The target is a Dabb family protein from Sphingomonadaceae.

Target sequence: MFVHIFAFKWKDAATAAHVDAAVRAVVAFRGVVDGLSDVFIGSNVSDNAPEYTTTAAMMFASRQAYDAYVVHPAHVALLDWLVPLIDPIELDFEAVIQDA

Starting antibody Fv, numbered sequentially along each chain: VH: QVQLVQSGAEVKKPGSSVKVSCKASGGSVKIGSISWVRQAPGQGLEWMGWIFPKADVTNYAQKFQGRVIITADESSNTAYMELNSLKSEDTAVYYCAKLVVNVDKRRRSGYFFTLKIWGQGTMVTVSS VL: DIVLTQTPLSLPVSLGDQASISCRSSQSLLDSNGNSNLHWYLQKPGQSPKLLIYKVSNRESGVPDRFSGSGSGTDFTLKISRVEAEDLGVYFCSQSDPDYRYTFGAGTKLELK

Predicted complex (target, then binder):
Amino acid sequence: MFVHIFAFKWKDAATAAHVDAAVRAVVAFRGVVDGLSDVFIGSNVSDNAPEYTTTAAMMFASRQAYDAYVVHPAHVALLDWLVPLIDPIELDFEAVIQDA
Amino acid sequence: QVQLVQSGAEVKKPGSSVKVSCKASGGSVKIGSISWVRQAPGQGLEWMGWIFPKADVTNYAQKFQGRVIITADESSNTAYMELNSLKSEDTAVYYCAKLVVNVDKRRRSGYFFTLKIWGQGTMVTVSS
Amino acid sequence: DIVLTQTPLSLPVSLGDQASISCRSSQSLLDSNGNSNLHWYLQKPGQSPKLLIYKVSNRESGVPDRFSGSGSGTDFTLKISRVEAEDLGVYFCSQSDPDYRYTFGAGTKLELK
């Protein structure tokens, strides 16, 4: 399993409508993006990095599924307006887990 | 596939303005982010600025701030670059180029953007 | 402003030669993840620039494996193991920052002796 974690600081040009549209677009990737099993996105409630107000985790079946997502038309369409509005961080990893 | 088709060559007088168009066609991709890059004869490439139309955000290189206006019309799938107060030094080929996301294969994860899709260029000649 | 310095500015070759082009940045191009945001473009005569190599060493789709990129931080190299006629033109290194503002080197003209 490949896990894609990201968070955004929103630049001054971003509106509440932009934030809402980004959240909806990310949630909608489930059911459109092959190999994407779970999407979690919400507001950061931590005091430790409060400037990253939107945070998310996306669970991919494999690294190959994540690579396909990167260039997927739905993701590209989101990036075409999102990119100038955010300062993102990404924390991505191949999960070291035992089946539950 | 996505193609960027630019308007034809122009000859301008010093002090005038030029407006170059860049139309996106092919595939399912609409005109989105577009950068403008110019190349003076026998010289290198110089980035001028970009637009992200859906975000309503532009960014200009400091050298062109105040002289360049980059716009887009989503209904015609076309971006424009207008350069005002032309000088002979503005004689160049003007390119539009689209940012495209790439996978970073050297690392286990990550991606980044490059100027991957380029228009054919528009020659603008400024002479008295 | 970041300045990219390419050497040589002109590189005369015979077909089948190995070619090596250097790009030096005035500042480190390392990002917070240890990547260098250095790219290579080829502009053939009468054509638009075309992306060859992105992020130092990643070949763009359709680029032959005779092209390779290396380097980190401030010093970068593009190598062509065996030059073919289709490889002639001007090679540019470029860098991009997090706001997608670009800087280009002055170019290296790869031409027949």

All structures and binding outcomes here are computed predictions, and none has been measured experimentally.

## Trial 1: Positive charges in CDR-H1 and CDR-H3

The first trial makes heavy-chain S33K/Y111R in the starting design, which serves as the parent sequence. S33 grazes target D80, while Y111 lies against target V70, H75, L79 and E90.

The variant ranks far lower, and the model cannot place it on the target with confidence. Arginine may be a poor replacement for a ring on this largely nonpolar patch, or lysine may be too long for position 33.

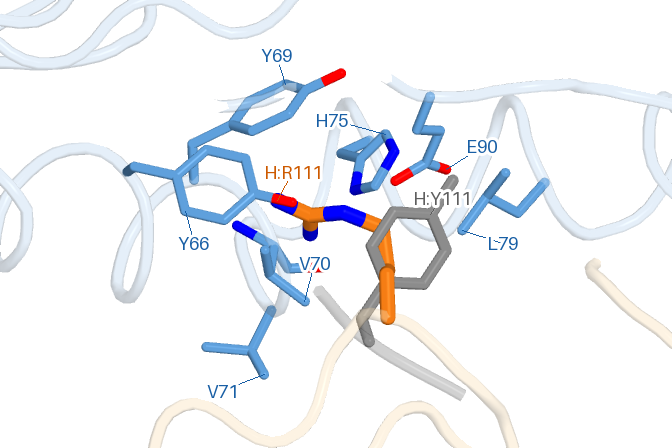
Heavy-chain Y111R, overlaid on the parent's pose near target V70, H75, L79 and E90, with the old side chain gray, the new one orange and target residues blue. Here and below, any dashes link polar atoms that lie close in one sampled model; some don't hold up in repeat predictions, and the text doesn't count them.

## Trial 2: An arginine and a tyrosine

Heavy-chain R107M is paired with light-chain Y100F. R107 only brushes target R63, and Y100 rests on target V83.

This pair ranks lower than the parent sequence. F100 still meets V83, and M107 finds no lasting partner. The binder shifts, gaining a hydrogen bond from the heavy-chain A55 backbone to target H18. It loses the salt bridge from heavy-chain K98 to target D80 and some CDR-H2 packing on target V83 and P84. These changes do not reveal which substitution is responsible.

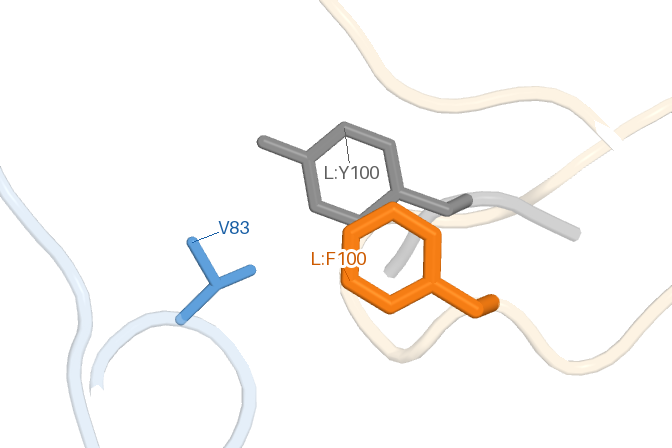
Light-chain Y100F beside target V83.

## Trial 3: Removing and adding an aspartate

In heavy-chain D104G/F113D, the old aspartate has only marginal contact with target R63. The phenylalanine covers target L79 and V83.

The ranking falls sharply, and no reliable pose emerges. Burying a carboxylate against leucine and valine would be costly, which makes F113D the likelier cause, although glycine could also loosen the loop.

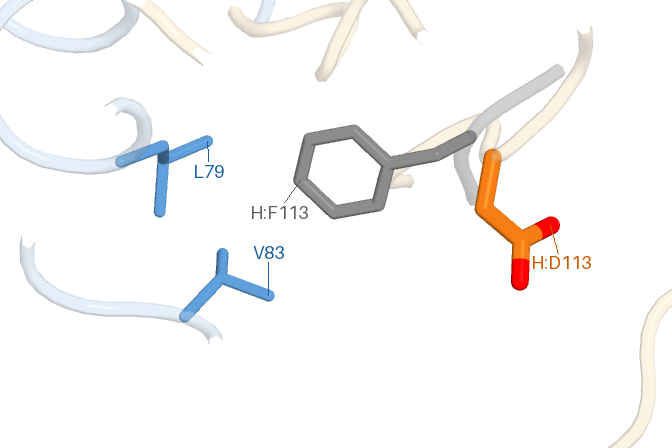
Heavy-chain F113D, overlaid on the parent's pose beside target L79 and V83.

## Trial 4: Larger side chains in CDR-H2

Heavy-chain F52Y/A55I enlarges two neighbors. F52 contacts target D80, V83 and P84, and A55 sits against target W81 and L85.

The result ranks far below the parent sequence, again without a trustworthy pose. If this loop fits closely against the target helix, it may lack room for the added hydroxyl, the branched isoleucine or both.

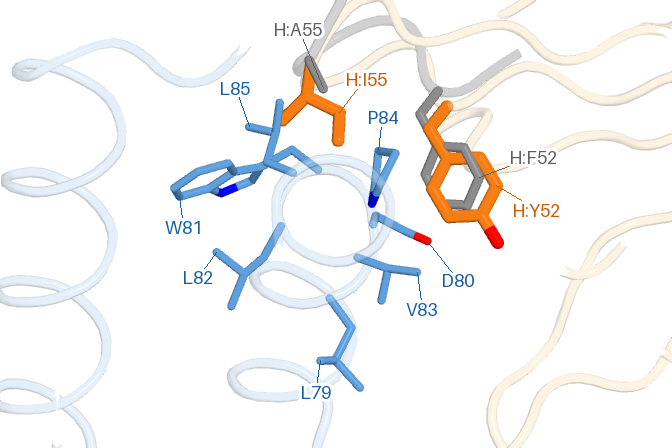
Heavy-chain F52Y/A55I, overlaid on the parent's pose near target D80, W81, V83, P84 and L85.

## Trial 5: Both third loops

Heavy-chain V101L/K105A is combined with light-chain Y100Q. V101 touches target V70, V71 and L79, K105 has no consistent contact, and Y100 leans on target V83.

The combination ranks higher and becomes the parent sequence. In a shifted pose, L101 lies against target V76 and L79, A105 settles on D67 and V70, and Q100 only skims V83. Heavy-chain V103 picks up target V71, and F113 picks up D80.

A longer aliphatic side chain at 101 and a small one at 105 plausibly seat CDR-H3 better along the helices, though neither is tested alone. The H18 hydrogen bond appears and the D80 salt bridge disappears just as in trial 2, so that exchange alone does not decide the ranking.

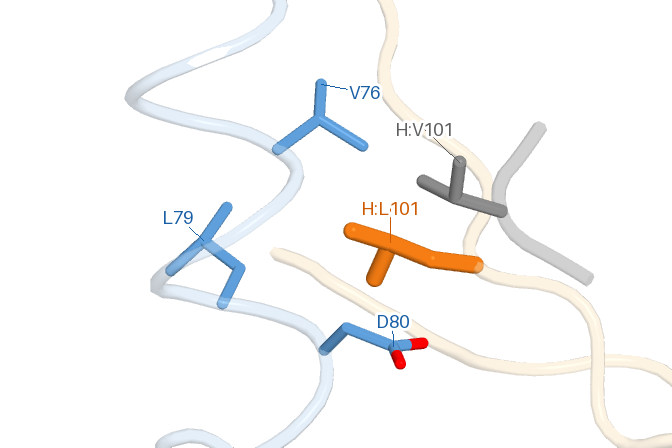
Heavy-chain V101L near target V76, L79 and D80, with the earlier binder overlaid on the new pose.

## Trial 6: Extending three side chains

Next come heavy-chain D104E/F113W and light-chain P98L. D104 now grazes target V70, F113 contacts target D80 and V83, and P98 brushes target K11.

The variant ranks lower. W113 keeps D80 but loses V83, E104 stays peripheral, and L98 makes no persistent contact. Heavy-chain V57 and V103 gain packing on target P84 and V70, respectively, without rescuing the design. Tryptophan may be too large to reach V83 as phenylalanine does.

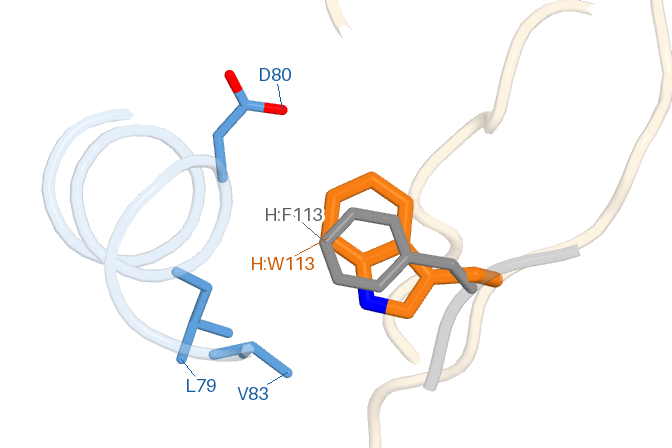
Heavy-chain F113W near target L79, D80 and V83.

## Trial 7: A glycine and a lysine

Heavy-chain S33G accompanies light-chain P98K. Both old residues sit at the edge of contact, S33 with target D80 and P98 with target K11.

This design ranks higher, and both substitutions enter the parent sequence. K98 forms a salt bridge with target D87, G33 has no regular contact, and heavy-chain V103 gains target V70. With light-chain D99 already paired to target K11, CDR-L3 now complements both charges on this patch. The new bridge is the most visible explanation, but glycine may contribute by giving CDR-H1 more room or flexibility.

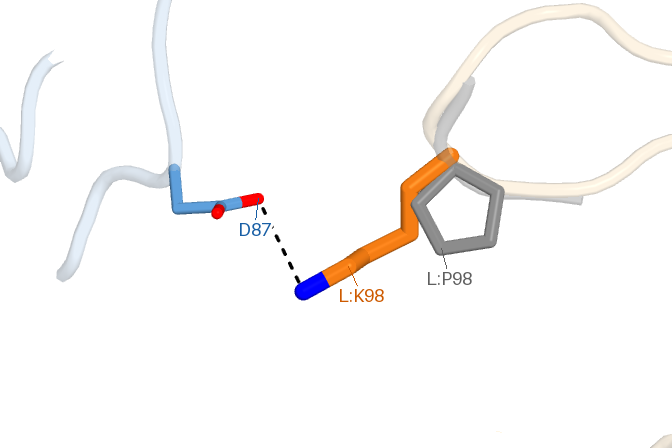
Light-chain P98K beside target D87.

## Trial 8: A glutamate and a tyrosine

This trial joins heavy-chain G32E to light-chain K98Y. G32 lies just within reach of target D80, and K98 holds the salt bridge to target D87.

A much lower ranking follows. Y98 lies against K11 and D87 but cannot pair charges, and E32 finds no stable contact. Heavy-chain W50, L101 and F113 lose their packing on target P84, V76 and D80, respectively. Both the missing bridge and an acid placed near D80 probably count against it.

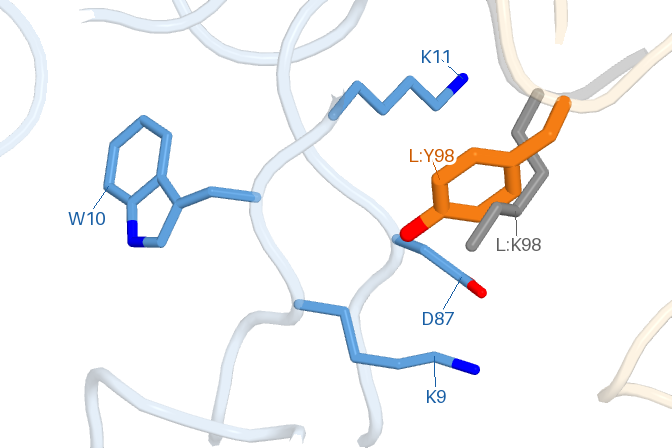
Light-chain K98Y near target K11 and D87, with the earlier binder overlaid on the new pose.

## Trial 9: Bulk at two small positions

Heavy-chain G32Y/A55L replaces the glycine beside target D80 and the alanine against target W81 and L85. The backbone of A55 also hydrogen bonds to target H18.

The pair ranks far lower. Y32 presses on D80, and L55 spreads over H18, W81, P84 and L85, but the hydrogen bond is gone. Heavy-chain W50, V57 and L101 lose target P84, L85 and V76, respectively, while Y111 and F113 gain H75 and P84. Extra bulk seems to displace existing packing. Trials 4 and 8 fit that reading, although neither position is ever changed alone.

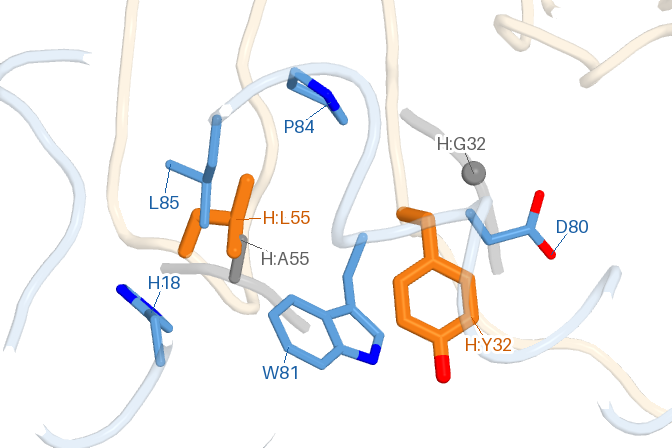
Heavy-chain G32Y/A55L near target H18, D80, W81, P84 and L85.

## Trial 10: The middle of CDR-H3

Heavy-chain R106D/R108I/S109Y alters a stretch with little contact. R106 brushes target R63, S109 brushes target E90, and R108 has no fixed partner.

The ranking is about level, and the parent sequence stays. None of the new side chains engages the target consistently. Heavy-chain R107 gains target Y66 and V70, Y111 trades V83 for H75, and W50 loses P84. This stretch may be exposed enough to accept quite different chemistry, or the gains and losses may cancel.

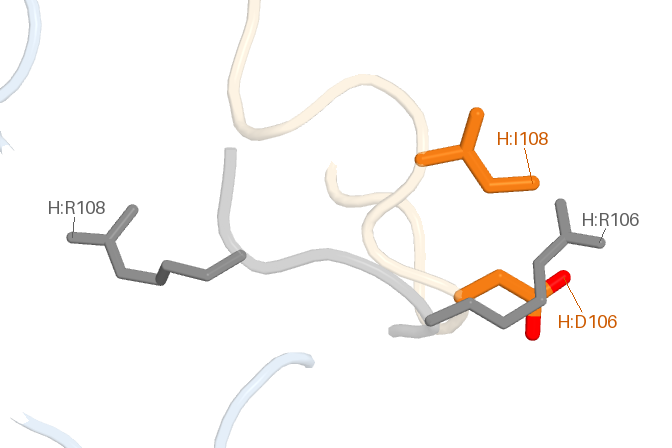
Heavy-chain R106D and R108I, with the earlier binder overlaid on the new pose and no target residue close enough to draw.

## Trial 11: A leucine and an amide

Heavy-chain F52L is made with light-chain D99N. F52 rests on target P84, and D99 forms a salt bridge with target K11.

The variant ranks much lower despite similar contacts. L52 still meets P84, N99 hydrogen bonds to K11, and heavy-chain F113 gains P84. A neutral amide probably offers less than a charge pair, and leucine lacks the flat aromatic face that suits proline. The contacts alone do not account for so large a drop.

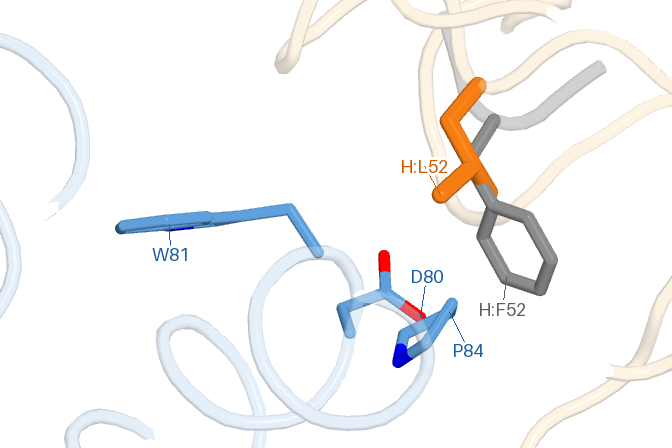
Heavy-chain F52L near target D80, W81 and P84.

## Trial 12: Two methionines

The substitutions are heavy-chain Y111M and light-chain D99M. Y111 now covers target L79 and V83, while D99 pairs with target K11.

Together they rank lower. M111 keeps both nonpolar partners, whereas M99 touches K11 without a salt bridge. As in trial 11, losing the charge at 99 is a likely cost, though the tyrosine ring may matter too.

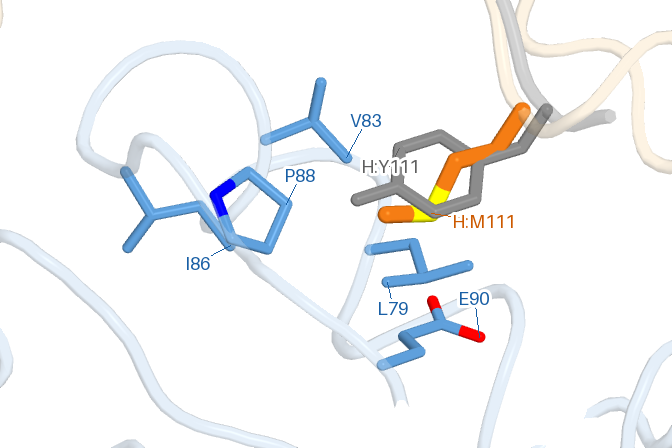
Heavy-chain Y111M near target L79, V83, I86, P88 and E90.

## Trial 13: A glutamate and a proline in CDR-H3

Heavy-chain D104E/R107P changes an aspartate that grazes target V70 and an arginine with no sustained contact.

The design ranks higher and takes over as the parent sequence. E104 still only grazes V70, and P107 lightly touches target R63. Heavy-chain V57 gains target P84 and V103 gains V76, while F113 loses D80 and R106 approaches the like-charged R63. Direct contacts explain little here, but proline may stiffen the loop in a useful shape. D104E also appears in the lower-ranked trial 6, so its own contribution is uncertain.

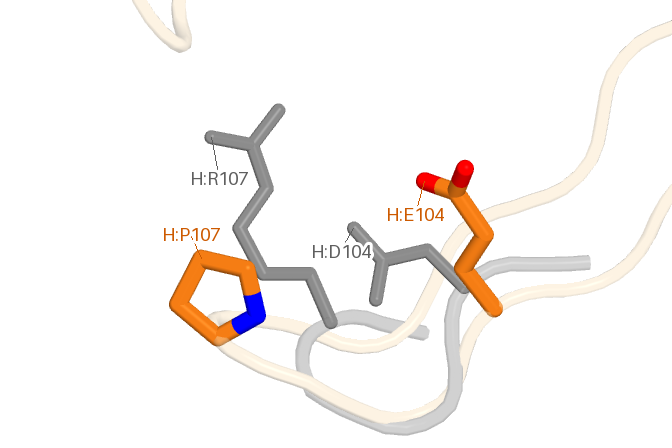
Heavy-chain D104E/R107P, with no target residue close enough to draw.

## Trial 14: Peripheral positions

Heavy-chain V29I/I31T is combined with light-chain E60D. Only I31 reaches the target, making faint contact with D80.

The ranking is essentially unchanged, so the parent sequence is kept. T31 brushes D80 as isoleucine does, and I29 and D60 stay clear of the target. These positions probably contribute little to the interface.

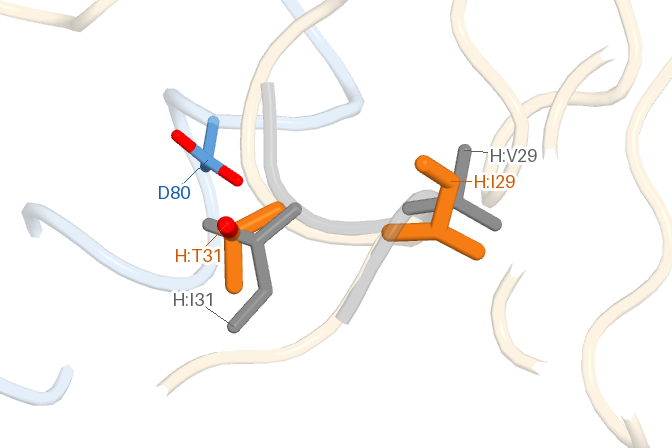
Heavy-chain V29I/I31T, with target D80 nearby.

## The best design and what the target favors

The best design comes from trial 13. It carries heavy-chain S33G/V101L/D104E/K105A/R107P and light-chain P98K/Y100Q, ranks far higher than the start, and has a confidently predicted interface.

Final sequence: VH: QVQLVQSGAEVKKPGSSVKVSCKASGGSVKIGGISWVRQAPGQGLEWMGWIFPKADVTNYAQKFQGRVIITADESSNTAYMELNSLKSEDTAVYYCAKLVLNVEARPRSGYFFTLKIWGQGTMVTVSS VL: DIVLTQTPLSLPVSLGDQASISCRSSQSLLDSNGNSNLHWYLQKPGQSPKLLIYKVSNRESGVPDRFSGSGSGTDFTLKISRVEAEDLGVYFCSQSDKDQRYTFGAGTKLELK

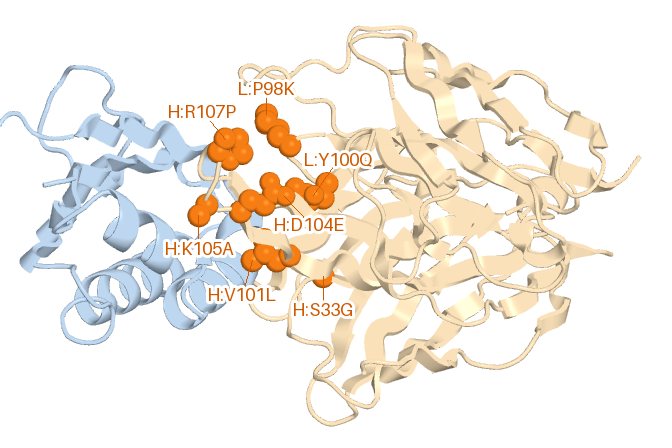
The final complex, with the target pale blue, the binder pale orange and side chains that differ from the start shown as orange spheres.

The predictions favor nonpolar coverage of the target's helices. Heavy-chain L101, V103 and A105 supply compact aliphatic side chains for target V70, V76 and L79. Heavy-chain Y111 and F113 put rings on L79 and V83, and W50, F52 and V57 gather around P84. Proline at heavy-chain 107 may support this fit indirectly.

Small residues are favored at heavy-chain 32 and 55, whose backbones hydrogen bond to target D80 and H18 in the final model, and also at 33. On the light chain, the favored arrangement is a positive charge at 98 for target D87 and a negative one at 99 for target K11. Heavy-chain R106 and S109 end up bonding to target D67 and Y66, but their earlier replacement makes little difference, so their importance is less certain.

Because every trial combines substitutions, these preferences remain inferences. The predictions argue against charges at heavy-chain 111 and 113, tryptophan at 113, added bulk at 32 and 55, replacing F52, and removing either light-chain salt bridge.